Student: One residue stands out on the surface of Nup43 from Entelegynae spiders: a large tryptophan in a loop, which several binder residues touch at once. Nup43 is a component of the nuclear pore complex. These are the two chains, each numbered from its first residue.
Target, Nup43: MSIVKIKFVSRKISKIRFQPKNSSVFVTGSYNDDANQISVWKFPDPSSHMDDEDDVGCIDDDPQIVSTKPFNGCVTDLKVPSDDLIFASSSLGSIFLFKYSEEKLQCIHTWEKLHKFHNSPASTTGISIKGQDVASVGEDGKLCLFNFNVDQNVKEIADADLCSFTSVTYLRHHEIVAGNSLGYLRLWDLRTNIDAPSSLLSLSREQTGISCMNTHPTQSHILATGYDDGTLCIWDMRQDRKPTSHFEGHSAAVTELLFHPTNPDFLYTSSFDSCVWQWDASGLRNPVSIFNTPMDPQEKNFTKGNPWLNCDAHKHKLEITALSGQTWTCVNTLDISGTTLIWGTDNEELCILNDVIV
Starting minibinder: SELEALTEYVSEHAKRLLKYRVKHGEKLNFTRTYKLYAKSGRVYEVEITLYKSEDGTPTIEVYLLDGSRRLLKRFRIDRKTLEVTELKS

In silico complex, binder last:
């Protein structure tokens, strides 16, 4: 197990995301009281370090900023759907689209004041992108829908919820789920009349707010939700309107969770409790293999097919590994690419863990 | 004690922030706020103000507050000495 590398960056990091096609490049967004920015970082090319031992002990594998742009408001959500596009949402109710090419950032589009209260801005608290379609939600309880490649009016559902939304994701091209500050999930089917009241799902009457959510990268009907009290839930959105399982996870709000993009038997969580955890469900993959007869071995692999759907019956086989030390400040965000995990803190640190076991 | 550990943690953060901003020539007139979470479950708040003193020396002042925003400690660090000077409320 490698040692966590800590880089002081003089800014509180609210969101961090790798590029999907170039895992040596990632993006950070800040949320300081004074001034904020979007920054693109690049890890050094390993092949460019083959030539010189004269700088022994000075060989620097730290990522470096290659481009930075000022950002209006706090960065509240960040999505990097391709090598050249970066979407960032603002505490001032806007969404910005940046193009990144030739190591340069350029803001190419702005959707201003999508989220607002009567006399003040409302934060855009979540964005999700599917294809060219964008969904955004905010503190104002509004859902906004638009296509980022066409000059069309934004579709607004102004009374989508009576309380603040905290997160949103597409399940499919035509299905959207959003979490709110009271812990309810709201679902929309875009093929129907989306102005009608949406479906509601809840964990319990004593639930806390949903703080984050994410889908399984290859099975989009599997949704993970994190809560203000540190609870985690796994949902099978094809099944009944209740979670498949839930866990008393962190001791404070889950700030972000995601499945590993290429090995989604692993889940990563960050929290206000300063912890970064790896959740390993791989041991749940074949729970009924001992009951198959010798003559039908392939049938033992058909039970559910995804280990996250087996968690409730076999919680003792779910392995949790603490990847960070406990400190004084919350961890706001994390991302993983290959075996490299990165996260950002309120202590103005970028943290890097290489060689994560997956 | 928890307050001593908190003070040391915040002092080191303040020194890092001061050094970074001076080294990179970045803006020095701002205030930042932080929430800190102790293992005991207690929540603290910290206000850090970075400025230039009268002689032009980059300086940082720190306010440590409890969960009810009551002042626990106030101190100052300047770029010349990097010494923590406790200030009376």
């Amino acid at each position: 197990m490698s040692i966590v590398k800590i880089k002081f960056v003089s800014r509180k990091i609210s969101k961090i995301r790798f590029q999907p096609k170039n895992s040596s490049v990632f993006v950070t967004g800040s949320y300081n009281d004074d001034a904020n920015q979007i920054s693109v970082w690049k890890f050094p090319d390993p092949s460019s370090h083959m030539d010189d031992e004269d700088d022994v002990g000075c060989i620097d594998d730290d990522p470096q900023i290659v481009s930075t742009k000022p950002f209006n408001g706090c960065v509240t959500d960040l999505k990097v759907p391709s090598d050249d596009l970066i979407f960032a949402s603002s505490s001032l109710g806007s969404i910005f689209l940046f193009k990144y090419s030739e190591e340069k950032l350029q803001c190419i589009h702005t959707w201003e004041k999508l989220h607002k209260f009567h006399n003040s801005p409302a934060s855009t608290t979540g964005i999700s992108i599917k294809g060219q379609d964008v969904a955004s939600v905010g503190e104002d309880g509004k859902l906004c829908l638009f296509n980022f490649n066409v000059d069309q009016n934004v579709k607004e559902i102004a009374d989508a919820d009576l309380c603040s939304f905290t997160s949103v994701t597409y399940l499919r091209h035509h299905e959207i789920v959003a979490g709110n500050s009271l812990g309810y999930l709201r679902l929309w089917d875009l093929r129907t009349n989306i102005d009608a009241p949406s479906s509601l799902l809840s964990l319990s009457r004593e639930q806390t707010g949903i703080s984050c959510m994410n889908t399984h990268p290859t099975q989009s009907h599997i949704l993970a939700t994190g809560y203000d009290d540190g609870t985690l839930c796994i949902w099978d959105m094809r099944q009944d309107r209740k979670p498949t399982s839930h866990f008393e996870g962190h001791s404070a709000a889950v700030t972000e969770l995601l499945f590993h993009p290429t090995n989604p038997d692993f889940l990563y969580t960050s929290s206000f409790d300063s912890c970064v955890w790896q959740w390993d469900a791989s041991g749940l993959r074949n729970p009924v293999s001992i009951f198959n007869t010798p003559m039908d071995p392939q049938e033992k692999n058909f039970t559910k097919g995804n280990p996250w759907l087996n968690c409730d019956a076999h919680k003792h086989k779910l392995e949790i590994t603490a990847l960070s030390g406990q400190t004084w400040t919350c961890v706001n965000t994390l991302d993983i690419s290959g075996t490299t995990l990165i996260w950002g803190t309120d202590n103005e640190e970028l943290c890097i863990l290489n060689d994560v076991i997956v | 004690s928890e307050l001593e550990a908190l003070t040391e943690y915040v002092s080191e953060h303040a020194k890092r922030l001061l050094k970074y901003r001076v080294k990179h020539g970045e803006k020095l007139n701002f205030t930042r706020t932080y929430k800190l979470y102790a293992k005991s479950g207690r929540v603290y708040e910290v206000e850090i103000t970075l400025y230039k003193s009268e002689d032009g020396t980059p300086t940082i002042e720190v306010y440590l507050l409890d969960g009810s925003r009551r002042l626990l400690k106030r101190f100052r660090i300047d770029r010349k000495t990097l010494e923590v000077t406790e200030l009376k409320s």

Tutor: That tryptophan is the target's W328. In the starting design, E2, A5, L6 and Y9 pack on it from the binder's first loop and helix, and L36 and A38 from its first strand. Around it lie acidic residues, D33, D34, D346, E348 and E349, and a greasy one, F8. Everything we discuss, poses and verdicts alike, is predicted from a computed model of the interface; nothing has been measured. The starting design is our first current lead.

Student: Take the first strand. What happens with F to K at position 30 together with K to I at position 35?

Tutor: The modelled interface deteriorates, and the current lead stays. F30 packs on the target's D34, and K30 still does. Residue 35 only grazes W328 and T329 before and after. The contacts don't explain the drop.

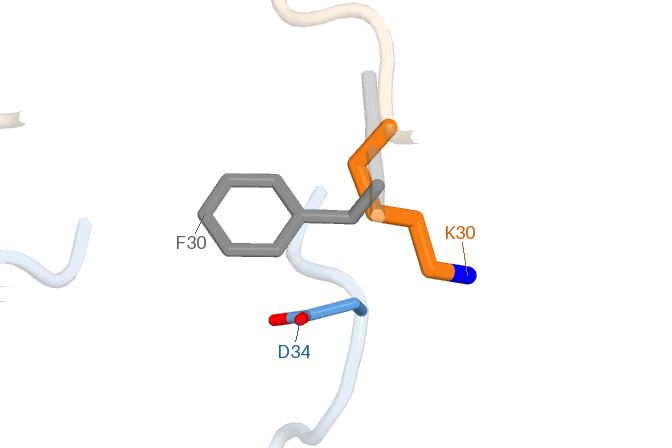
F to K at position 30, with the old side chain in gray, the new one in orange and the target's D34 in blue. Here and below, any dashes link polar atoms that lie close in one sampled model; some don't hold up in repeat predictions, and the text doesn't count them.

Student: And Y to Q at position 9, in the helix, with F to E at position 30?

Tutor: Predicted affinity falls sharply, so neither edit is kept. Y9 packs on W328 and N347 and hydrogen-bonds to N347, while F30 lies against the target's D34. The model can't place this variant with confidence, so there are no new contacts to read. One likely factor is that E30 brings a negative charge towards an aspartate.

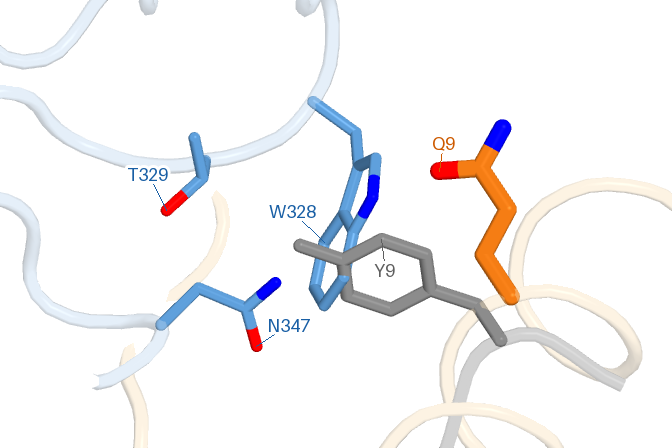
Y to Q at position 9, drawn with the target's W328, T329 and N347.

Student: Suppose position 9 keeps its ring, Y to F, and R becomes Q at position 32 in the first strand.

Tutor: Again a large fall in the prediction, and the lead is unchanged. R32 forms salt bridges with the target's D34 and E348 and hydrogen-bonds to the backbone of S10. The variant has no reliable pose. Glutamine carries no charge, so it probably can't replace those salt bridges, though the edit at position 9 may also matter.

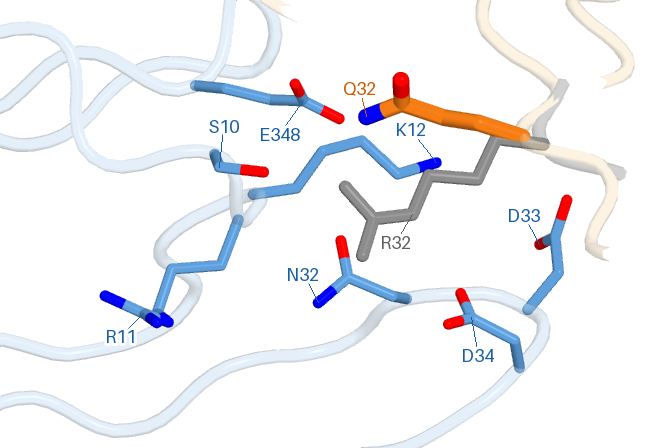
R to Q at position 32, laid onto the earlier design's pose, with the target's S10, R11, K12, N32, D33, D34 and E348.

Student: Next come two tyrosines of that strand: Y to P at position 34 and Y to D at position 37.

Tutor: The modelled interface deteriorates badly, and both are dropped. Y34 packs on K12 and E348 and hydrogen-bonds to E348; Y37 pairs with W328 backbone to backbone. No trustworthy placement comes out for the variant. Proline has no polar side-chain group to restore the bond to E348, which may be part of the cost.

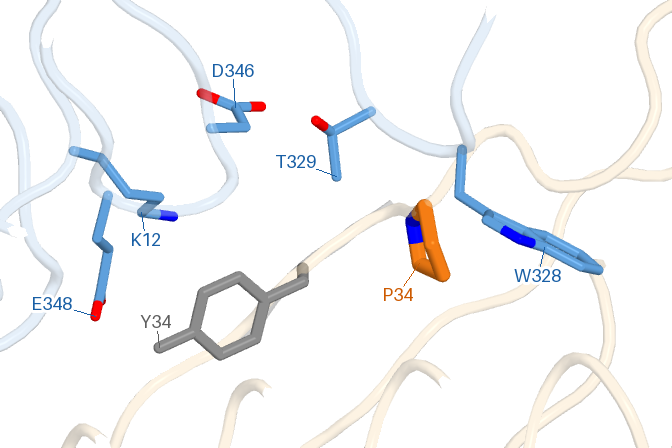
Y to P at position 34, laid onto the earlier design's pose, with the target's K12, W328, T329, D346 and E348.

Student: What about F to I at position 30 with R to A at position 32?

Tutor: Predicted affinity drops a long way, and the lead holds. F30's packing on the target's D34 and R32's polar contacts are both at stake, and the model finds no pose it can trust. Alanine has no charge to offer D34 or E348, a plausible reason, but the pair can't be separated.

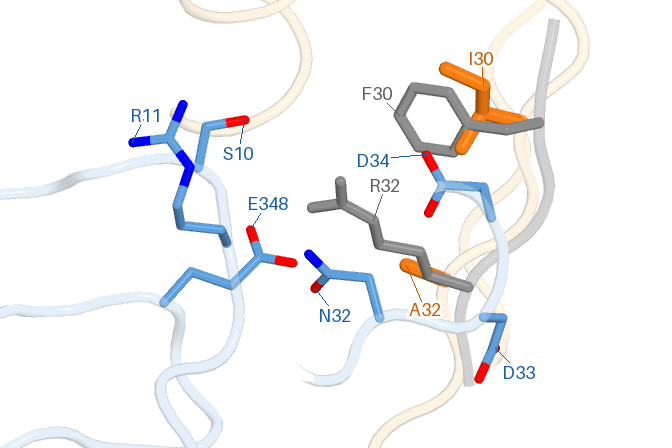
R to A at position 32 and F to I at position 30, laid onto the earlier design's pose, with the target's S10, R11, N32, D33, D34 and E348.

Student: Back to the helix: Y to L at position 9 and Y to Q at position 20.

Tutor: This variant fares far worse, and neither edit carries forward. Y9 serves W328 and N347, while Y20 packs on F8, V9 and S10. The variant's position on the target is too uncertain to read. Both edits remove an aromatic ring, which probably weakens the packing.

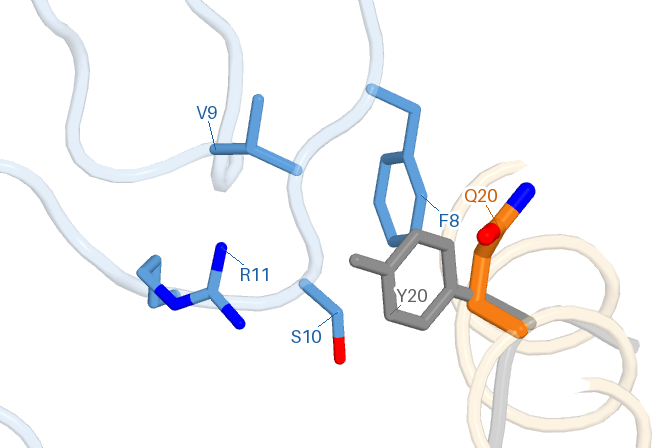
Y to Q at position 20, laid onto the earlier design's pose, with the target's F8, V9, S10 and R11.

Student: Then L to Q at position 6 in the helix, and Y to D at position 34 in the strand?

Tutor: The modelled interface gets worse, so the lead remains. Q6 still packs on W328, as L6 does. The binder's new D34 gains a salt bridge with K12 but loses Y34's contacts with E348 and sits near the target's D346. Two like charges that close probably offset the gain. F30 also loses its packing on the target's own D34.

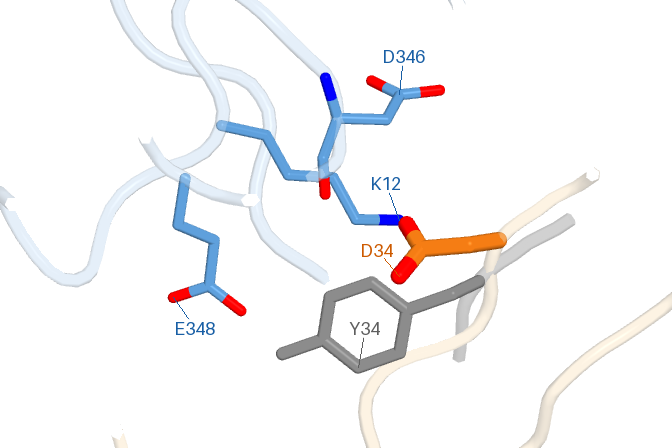
Y to D at position 34, with the target's K12, D346 and E348.

Student: Consider Y to F at position 20 and R to E at position 32.

Tutor: Predicted affinity falls steeply; both edits are discarded. Y20 packs on F8, V9 and S10, and R32 pairs with the target's D34 and E348. No dependable pose emerges. E32 reverses the charge facing two acids, so repulsion is a reasonable inference, with the share due to position 20 unknown.

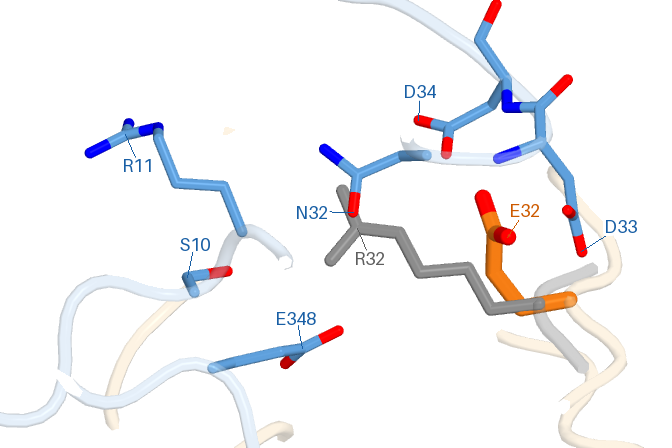
R to E at position 32, laid onto the earlier design's pose, with the target's S10, R11, N32, D33, D34 and E348.

Student: How about E to T at position 26, in a loop, with L to I at position 36 in the strand?

Tutor: The prediction is worse, and the lead doesn't change. E26 has a salt bridge with R11, and T26 has no lasting contact. I36 keeps W328 but loses T329. Y34 and Y37 pick up new packing, yet Y37 loses its backbone pairing with W328. The lost charge pair may contribute, but the contacts are mixed.

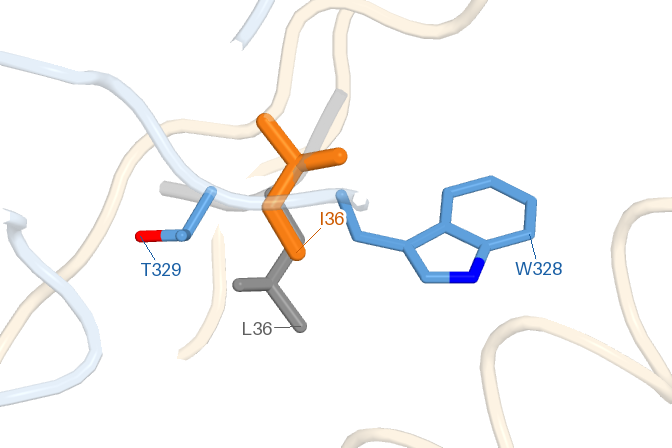
L to I at position 36, with the target's W328 and T329.

Student: Now E to S at position 2, near the start of the chain, and R to E at position 21 in the helix.

Tutor: The modelled interface deteriorates greatly, and the lead stands. E2 packs on W328, whereas S2 makes no steady contact. R21 only brushes S10 and the target's D34, and E21 touches nothing. The whole binder shifts, and R16, Y20 and F30 each lose packing. Serine's smaller size may explain the loss at W328, but not the shift.

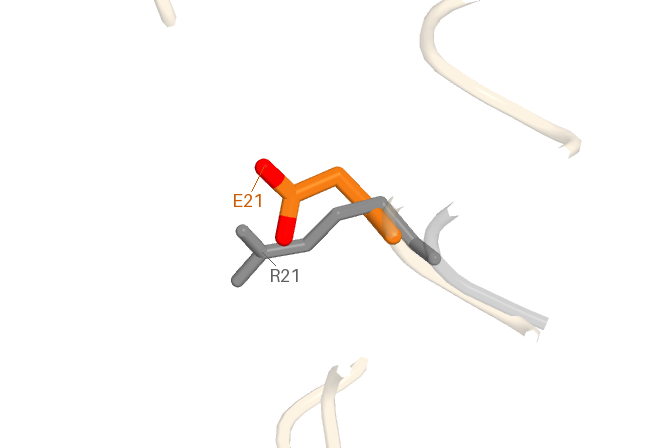
R to E at position 21, with the old binder laid onto the new pose and no target residue close enough to be drawn.

Student: Try Y to F at position 9 again, this time with L to F at position 36.

Tutor: The modelled interface improves, and both edits carry forward into a new current lead. F9 gives up the hydrogen bond to N347 but still packs on N347 and W328, and adds T329. F36 packs on W328 and T329, as L36 did. Aromatic surface on both sides of the chain probably suits the tryptophan, though the two edits aren't tested apart.

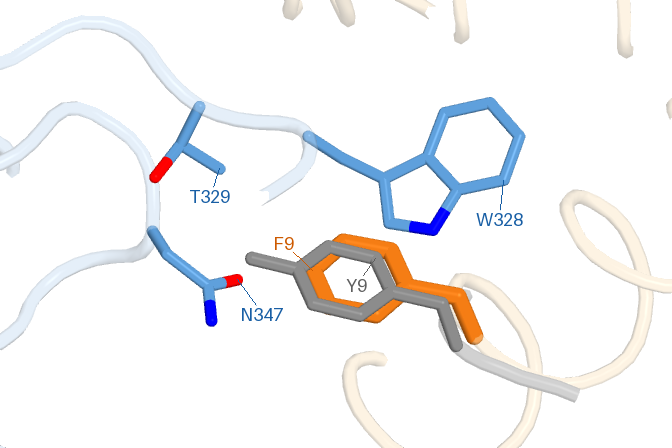
Y to F at position 9, with the target's W328, T329 and N347.

Student: On that lead, R to N at position 16 in the helix and Y to Q at position 34?

Tutor: Predicted affinity falls, and neither is adopted. N16 still packs on F8 but loses R16's salt bridge with E349. Q34 exchanges Y34's contacts with K12 and E348 for packing and a backbone hydrogen bond at D346. H13 gains a bond to N347's backbone. Losing a charge pair is the likeliest cost.

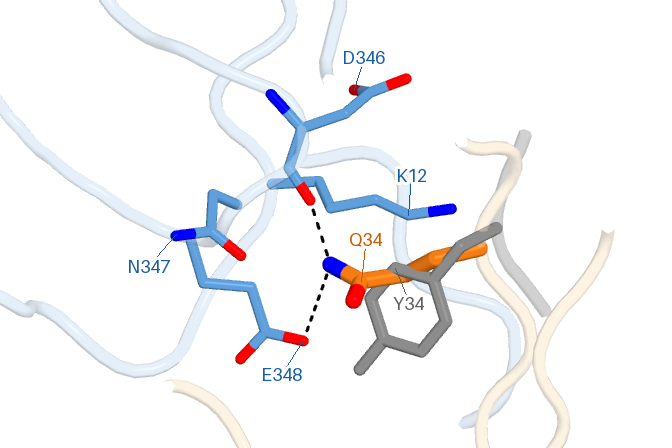
Y to Q at position 34, with the target's K12, D346, N347 and E348.

Student: What if F becomes A at position 9, and R becomes G at position 21?

Tutor: The fall is large, and the lead is kept. F9 packs on W328, T329 and N347, while R21 makes only slight contact. The model offers no confident placement. Alanine is probably too small to cover what the phenyl ring covers, though the glycine in the helix could also hurt.

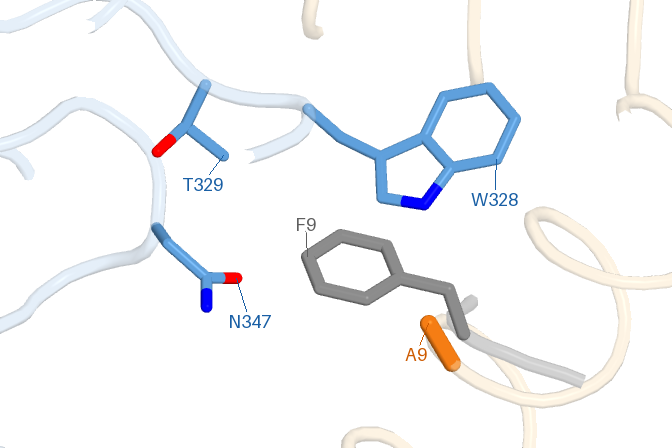
F to A at position 9, laid onto the earlier design's pose, with the target's W328, T329 and N347.

Student: Two more reductions in size: A to G at position 5, in the first loop, and Y to A at position 37 in the strand.

Tutor: Predicted affinity rises, and both edits join the current lead. G5 merely grazes W328, where A5 packed. A37 loses Y37's packing on F272 but keeps the backbone pairing with W328 and packs on it. K35 now packs on F272 and C330, and R16 on E349. Perhaps the smaller residue makes room for K35. Some contacts disappear too, including E26's salt bridge with R11.

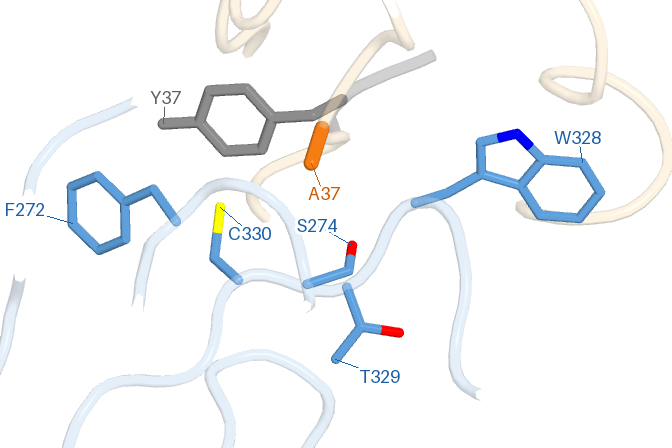
Y to A at position 37, with the target's F272, S274, W328, T329 and C330.

Student: Does restoring the tyrosine, A to Y at position 37, do anything when H becomes S at position 13 in the helix?

Tutor: The modelled interface deteriorates, so A37 and H13 stay. Y37 gathers more contacts: a hydrogen bond to S251 and packing on A252, F272, D273 and W328. S13 keeps the bond to N347 but loses the packing there, plausibly because serine is smaller. More contacts at position 37 don't bring a better prediction.

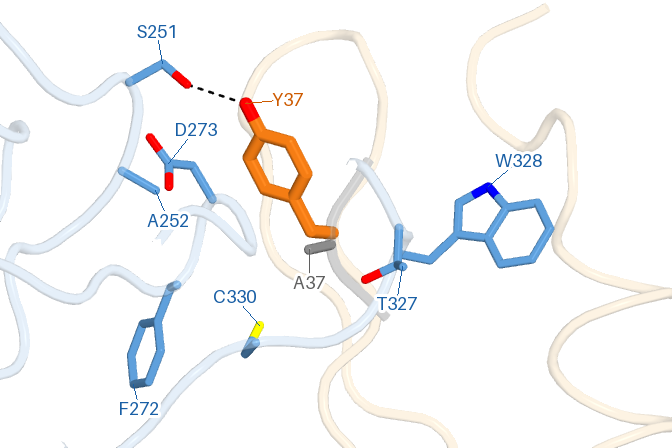
A to Y at position 37, with the target's S251, A252, F272, D273, T327, W328 and C330.

Student: And A to L at position 37 with G to P at position 41, in the second strand?

Tutor: Predicted affinity falls heavily, and the lead is unchanged. L37 packs on F272 and D273 and keeps the backbone pairing, but no longer packs on W328. P41 loses G41's faint touch on S251 and A252. K35 loses its packing on C330 and its backbone bond to D346. Leucine's bulk may crowd K35, though proline could equally be responsible.

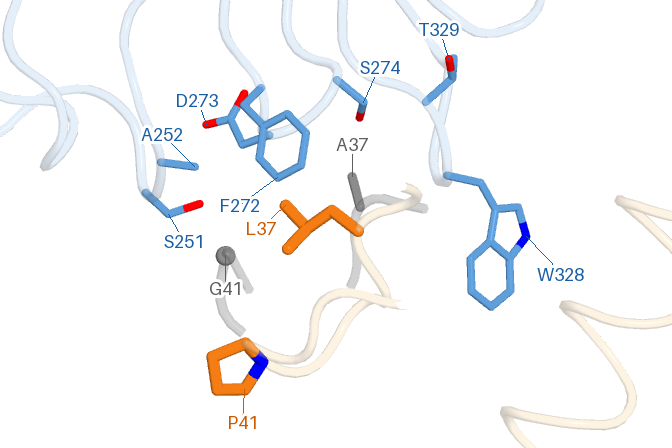
A to L at position 37 and G to P at position 41, with the target's S251, A252, F272, D273, S274, W328 and T329.

Student: Which design is best overall, then?

Tutor: The one carrying A to G at position 5, Y to F at position 9, L to F at position 36 and Y to A at position 37. Its modelled interface is far better than the starting design's, and its pose is predicted with confidence.
Final design: SELEGLTEFVSEHAKRLLKYRVKHGEKLNFTRTYKFAAKSGRVYEVEITLYKSEDGTPTIEVYLLDGSRRLLKRFRIDRKTLEVTELKS

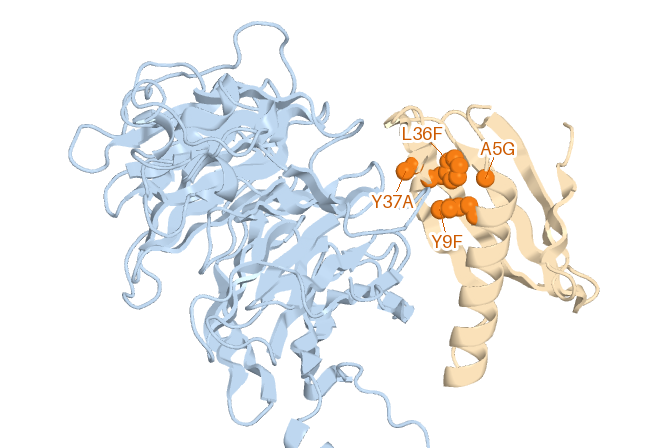
The whole final complex, with the target in pale blue, the binder in pale orange and the side chains that differ from the start as orange spheres.

Student: So what does this target want from a binder?

Tutor: The predictions favor aromatic packing around W328, with phenylalanine at positions 9 and 36. At position 9, glutamine, leucine and alanine all come with large falls, each alongside another edit. They also favor positive charge facing the acids: R32 towards the target's D34 and E348, R16 towards E349, and K35 towards D346. Glutamine, alanine and glutamate at position 32 all accompany large falls, so arginine looks hard to replace.

Keep tyrosine at position 34, where it reaches E348; proline, aspartate and glutamine all appear in worse variants. Tyrosine at position 20, against F8 and S10, also looks worth keeping, as does H13 beside N347. At position 37 the predictions favor a small residue that leaves the backbone pairing with W328 intact, since tyrosine and leucine there both coincide with losses.

Avoid placing negative charge near the target's acids, trimming the ring at position 9, or judging an edit by its number of contacts. The edits came in pairs, so each of these lessons is a lean, not a proof.